User: The target is a bacterial nucleotidyltransferase family protein.

Target sequence: MSARIEIPHDRIAEFCQRWRVRKMALFGSVIRDDFTPESDVDVLVEFRIGWNPGLRFFGEMPDELSQILSRKVDLNTAQDLSPYFRQEVLDEAEVIYDQA

Starting nanobody, numbered sequentially along the chain: QVQLVESGGGMVQPGGSLRLSCAASGFTISDNLMSWVRRAPGKGPEWVSDIYPDEDEIYYADSVKGRFTISRDNAKNTLYLQMNSLKPEDTALYYCVKVDLDGGKFLHSWGQGTQVTVSS

The two are predicted to dock like this:
Amino acid sequence: MSARIEIPHDRIAEFCQRWRVRKMALFGSVIRDDFTPESDVDVLVEFRIGWNPGLRFFGEMPDELSQILSRKVDLNTAQDLSPYFRQEVLDEAEVIYDQA
Amino acid sequence: QVQLVESGGGMVQPGGSLRLSCAASGFTISDNLMSWVRRAPGKGPEWVSDIYPDEDEIYYADSVKGRFTISRDNAKNTLYLQMNSLKPEDTALYYCVKVDLDGGKFLHSWGQGTQVTVSS
């Protein structure tokens, strides 16, 4: 299963290192057939243990990632997901960065 | 009970300086990520600066870099924002914010804010 957009992996890796993201994944329409040019890109992140990006998680961080992906990014953590959909999303997400 | 009380706001001419203070109680300021956020008239909140427990981790919005300095006094449990070279665009209500990330869920504690007005 692959993303419906181009993933600039070098730029994603640099972004994740600066923001101390351990894992980044795509979910939602960007990895399915219902993705359109007007669709937002749903992104899931997990931070390094003990790191807190603070309020920049809601502004600067998604804005920078939106520039990298050339589309509006909806940035999430697992706990931000609806409990109704959370496990399905986690099971289906396409990992695009993993610090290993 | 977490409390954050901002002070030090006021009116100042462009180019002037102000130092904001935020007295914290109910937690230890040096153990926590602390932020300054501002809200200009008719606009949503804008993040200004962060200071982490490790003081080498300090971040600023591009709009304030080189003009504003965040700091804290651990003995007084107080956060500061030194604002120099103030511009009319800096006019806003300034808030001290404690930001927690507990199991991936963000929790915020806000003060009441202190007004900064920069006008000629």

Model: All structures and binding changes here are computed predictions, with no measurement to confirm them.

User: What happens with the nanobody mutations Ile29Val, Asp56Ser and Leu101Phe?

Model: Ile29 and Asp56 make no stable target contact, while Leu101 in CDR3 rests against target Asn52. The mutant ranks higher and becomes the reference. Phe101 keeps that contact and also reaches target Phe47, Pro53 and Thr77, and binder Phe106 picks up target Gly54. Val29 and Ser56 stay unengaged, so the broader ring is the likeliest cause, though this mutant does not isolate it.

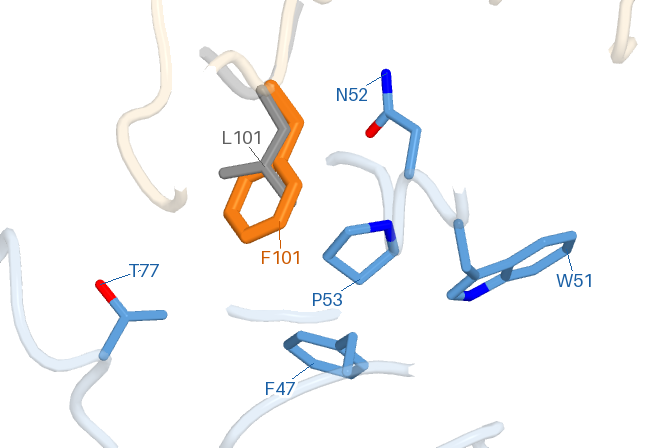
Leu101Phe is shown with the old side chain gray, the new one orange, and target Phe47, Trp51, Asn52, Pro53 and Thr77 blue. The close-ups each come from a single predicted structure, whose polar contacts are dashed; only those that persist from model to model count as bonds in the text.

User: What about Tyr52Ser with Gly103Asn?

Model: Tyr52 in CDR2 lies against target Trp51 and Asn52 and hydrogen-bonds to the Asn52 backbone. Gly103 in CDR3 only grazes target Gln79. Computed binding goes down sharply, and the reference stays. The mutant has no reliable modelled position. Serine is probably too small to replace the ring's packing, but Asn103 may share the blame.

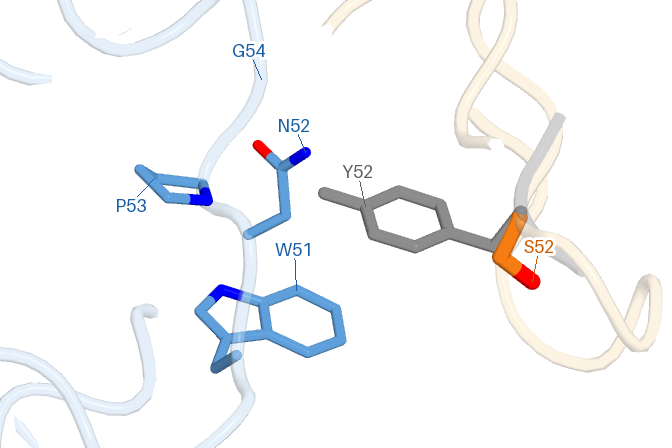
Tyr52Ser is laid onto the earlier design's pose beside target Trp51, Asn52, Pro53 and Gly54.

User: And Met34Ile with Glu55Pro?

Model: Neither Met34 in CDR1 nor Glu55 in CDR2 touches the target consistently. Predicted affinity is higher, and both mutations join the reference. The new residues make no lasting contact either, so the interface does not explain the gain. Altered internal packing or a loop stiffened by proline is possible.

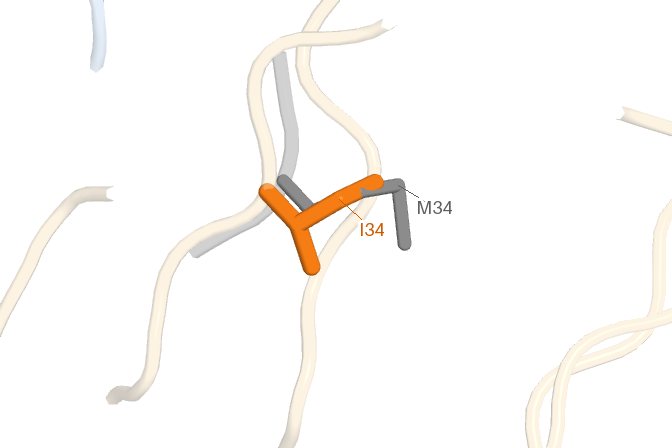
Met34Ile is shown with no target residue close enough to draw.

User: How do Phe101Asn and Gly104Glu fare together?

Model: Phe101 covers target Phe47, Asn52, Pro53 and Thr77, and nearby Gly104 in CDR3 makes a backbone hydrogen bond to that threonine. This mutant ranks far lower and is set aside. Its placement is too uncertain to assign contacts. A small amide probably covers the patch poorly, and glutamate adds bulk and charge, but their effects cannot be separated.

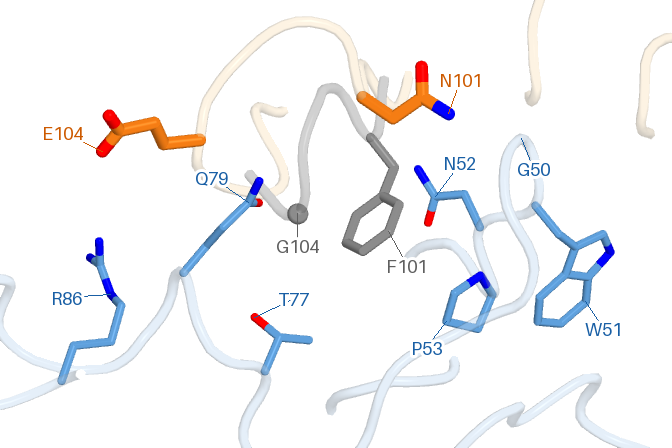
Phe101Asn and Gly104Glu appear with target residues including Asn52, Pro53, Thr77 and Gln79.

User: What does Tyr52Trp do alone?

Model: The tyrosine combines packing against target Trp51 and Asn52 with a hydrogen bond to the target backbone. With tryptophan, predicted affinity is much lower, so Tyr52 stays. No dependable pose emerges. Being aromatic is apparently not enough here: the site seems to suit tyrosine's particular size and hydrogen-bonding geometry.

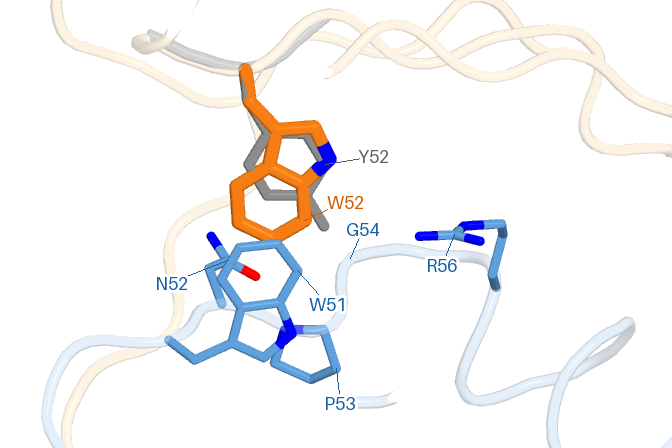
Tyr52Trp is overlaid on the earlier design's pose near target Trp51, Asn52, Pro53 and Arg56.

User: What about Lys105Arg?

Model: Lys105 in CDR3 just brushes target Gln79. The mutant ranks about the same, and the reference keeps lysine. Arginine makes the same marginal contact, so exchanging one long, positive side chain for another at the edge of the interface seems to matter little.

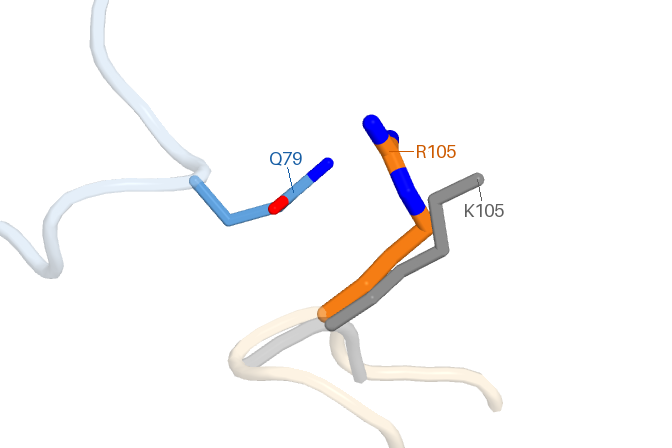
Lys105Arg is shown beside target Gln79.

User: And Phe101Gln with Gly104Gln?

Model: Phe101 sits on the target patch around Phe47 and Pro53, with Gly104 hydrogen-bonded to target Thr77. Computed binding goes down steeply, and neither mutation is kept. The complex cannot be modelled with confidence. Flexible, polar glutamine is plausibly a poor substitute for a flat hydrophobic ring, and a long side chain at 104 may disturb the loop even without a charge.

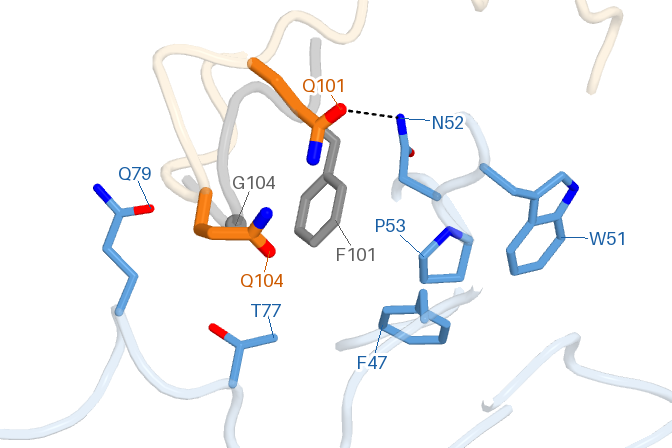
Phe101Gln and Gly104Gln appear with target residues including Phe47, Pro53, Thr77 and Gln79.

User: How does Ser30Gly compare?

Model: Ser30 in CDR1 has no persistent contact with the target. Predicted affinity is essentially unchanged, and serine is retained. Glycine makes no stable contact either, which fits a position that contributes little to the interface.

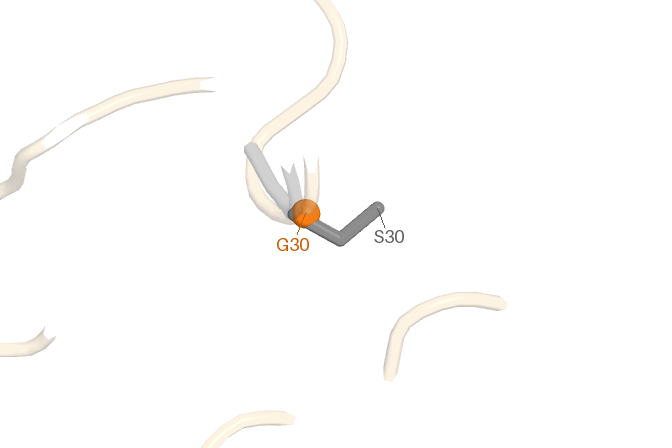
Ser30Gly is shown without target residues, as none lies close enough.

User: What if Ser56Asp and Phe101Leu restore those starting residues?

Model: Binder Ser56 in CDR2 does not engage the target, whereas Phe101 spans target Phe47, Asn52, Pro53 and Thr77. The mutant ranks lower, so the reference holds. Asp56 finds no steady partner, and Leu101 reaches only target Asn52. The lost packing is the likelier explanation, although both positions change at once.

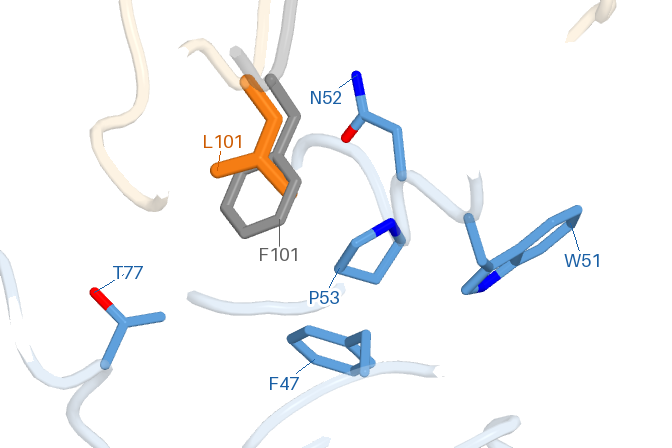
Phe101Leu is shown against target Phe47, Trp51, Asn52, Pro53 and Thr77.

User: What does His108Leu do?

Model: His108 in CDR3 leans on target Leu55. Computed binding goes up, making this mutant the reference. Leu108 meets the same target leucine, which binder framework residue Trp47 now touches too, while binder Val99 loses its contact with target Gly54. A nonpolar side chain probably suits target Leu55 better than histidine's polar ring, which is costlier to shield from water.

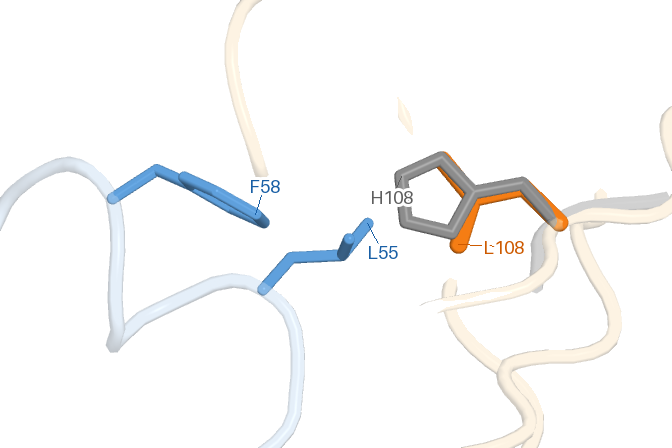
His108Leu is shown next to target Leu55 and Phe58.

User: What about Asp50Gly, Tyr59Glu and Phe101Val together?

Model: In CDR2, Asp50 forms a salt bridge with target Arg56, and Tyr59 lies against the same arginine. Phe101 covers the patch around target Pro53. Predicted affinity is far lower, and the mutations are dropped. There is no trustworthy pose to inspect. Glycine cannot form the salt bridge and both aromatic rings are gone, so several losses may add up, which the new charge on Glu59 apparently does not offset.

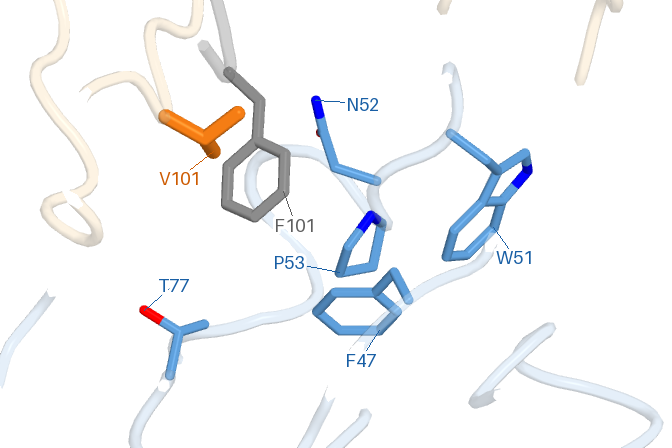
Phe101Val appears with target Phe47, Trp51, Asn52, Pro53 and Thr77.

User: And Tyr59Gly with Phe106Tyr?

Model: Tyr59 flanks target Arg56, and Phe106 in CDR3 nestles among target Pro53, Gly54, Phe57 and Phe58. The mutant ranks lower and is not carried forward. Gly59 loses the arginine contact. Tyr106 gains a hydrogen bond to the target Gly54 backbone and keeps its packing except against Pro53. The new bond seems not to repay the lost packing, though either mutation could be responsible.

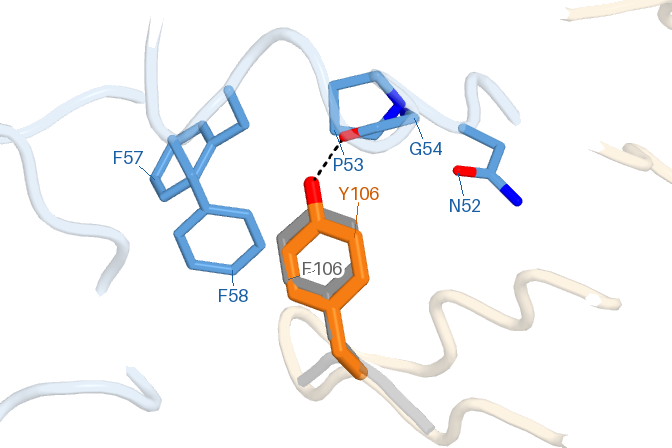
Phe106Tyr is shown among target Asn52, Pro53, Gly54, Phe57 and Phe58.

User: How do Phe101Ile and Gly104Lys fare?

Model: Phe101 contacts target Phe47, Asn52, Pro53 and Thr77, and Gly104 has its backbone hydrogen bond to Thr77. Computed binding goes down a long way, leaving the reference in place. Ile101 touches only target Asn52, and Lys104 loses the hydrogen bond and merely skims target Gln79. Binder Trp47 also parts from target Leu55. Isoleucine is hydrophobic but appears to lack the ring's reach, and lysine may add to the loss.

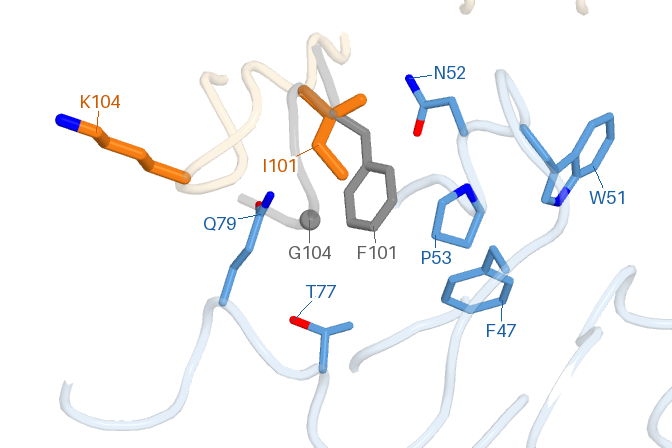
Phe101Ile and Gly104Lys are drawn with target residues including Phe47, Asn52, Thr77 and Gln79.

User: What about Phe101Ser by itself?

Model: The phenylalanine ring lies across target Phe47, Asn52, Pro53 and Thr77. The serine mutant ranks far lower and is discarded. Ser101 retains only target Asn52. Binder Trp47 loses target Leu55, and Gly104 loses its hydrogen bond to target Thr77 despite being unchanged. This suggests that bulk at 101 also helps seat the neighboring stretch of CDR3.

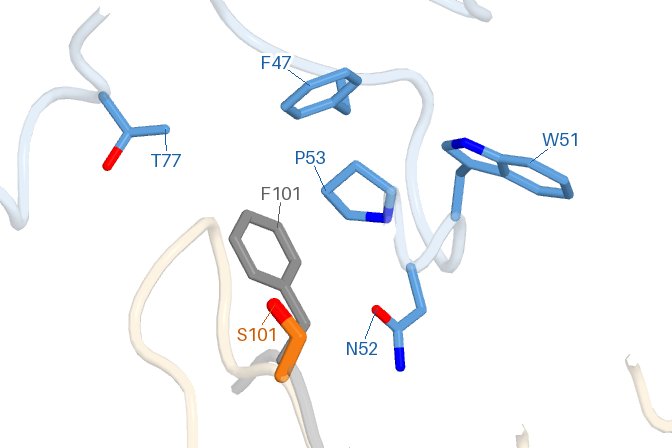
Phe101Ser is shown beside target Phe47, Trp51, Asn52, Pro53 and Thr77.

User: And Phe101Leu by itself?

Model: Phe101 starts on that same patch around target Pro53. Predicted affinity is lower, so phenylalanine remains. Leu101 contacts only target Asn52, while binder Val99 regains target Gly54. The Gly104 hydrogen bond survives, which may be why the drop is milder than with serine. With no accompanying mutation, this comparison isolates the predicted advantage of phenylalanine over the starting leucine.

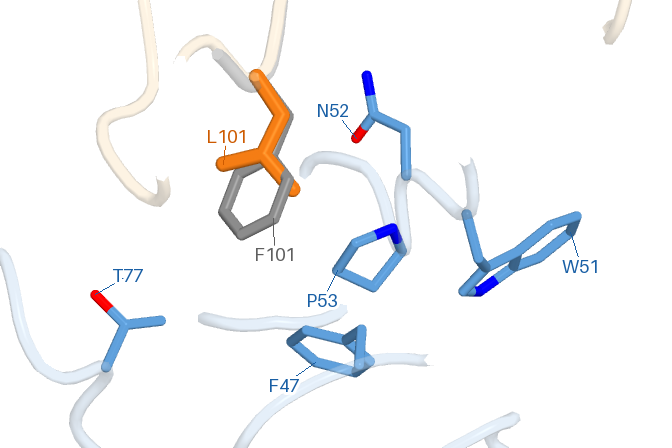
Phe101Leu appears alongside target Phe47, Trp51, Asn52, Pro53 and Thr77.

User: What happens with Tyr52Trp and Gly104Ser?

Model: In this reference, Tyr52 rests on target Trp51 and Asn52 and hydrogen-bonds to the backbones of Asn52 and Pro53. Gly104 bonds to target Thr77. The mutant ranks much lower, and the reference stands. Trp52 keeps the Trp51 contact and the bond to Asn52, but loses the Asn52 packing and the bond to Pro53. Ser104 preserves the Thr77 bond and adds packing against target Gln79. Tryptophan is the likelier cause, since it also lowers computed binding sharply on its own.

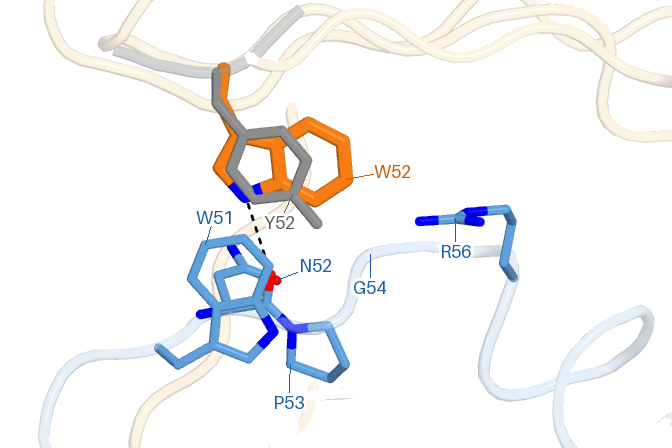
Tyr52Trp is shown with target Trp51, Asn52, Pro53, Gly54 and Arg56.

User: Which design comes out best overall?

Model: It is the reference carrying Ile29Val, Met34Ile, Glu55Pro, Asp56Ser, Leu101Phe and His108Leu. It ranks far higher than the start, and its interface is modelled with confidence.

Final sequence: QVQLVESGGGMVQPGGSLRLSCAASGFTVSDNLISWVRRAPGKGPEWVSDIYPDPSEIYYADSVKGRFTISRDNAKNTLYLQMNSLKPEDTALYYCVKVDFDGGKFLLSWGQGTQVTVSS

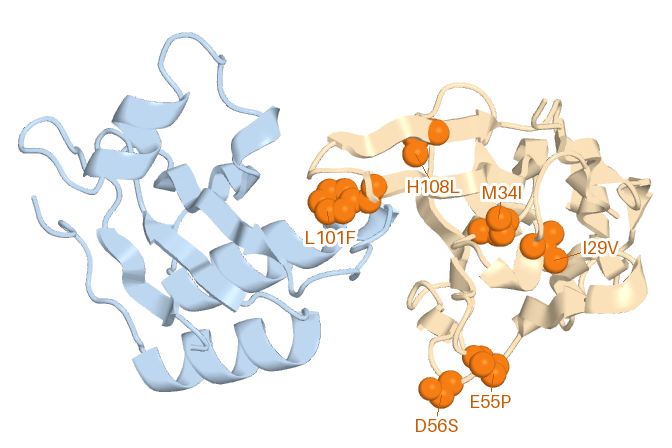
The whole final complex shows the target in pale blue and the binder in pale orange, with side chains that differ from the start as orange spheres.

User: What does this target want from a binder?

Model: The predictions favor close packing along the target stretch from Trp51 to Phe58. The clearest preferences are phenylalanine at binder position 101, covering target Phe47, Asn52, Pro53 and Thr77, and tyrosine at 52, pairing ring contact with hydrogen bonds to the target backbone. They also favor leucine over histidine at 108, which joins binder Trp47 and Val99 around target Leu55.

The best model also places binder Phe106 against target Phe57 and Phe58, Asp50 and Tyr59 at target Arg56, and Gly104 at target Thr77. Those positions change only in combinations, so their individual needs are less certain, and the salt bridge from binder Glu57 to target Arg20 is untested.

The predictions argue against smaller polar or aliphatic residues at 101, tryptophan or probably serine at 52, and, more tentatively, long side chains at 104 or removing the partners of target Arg56.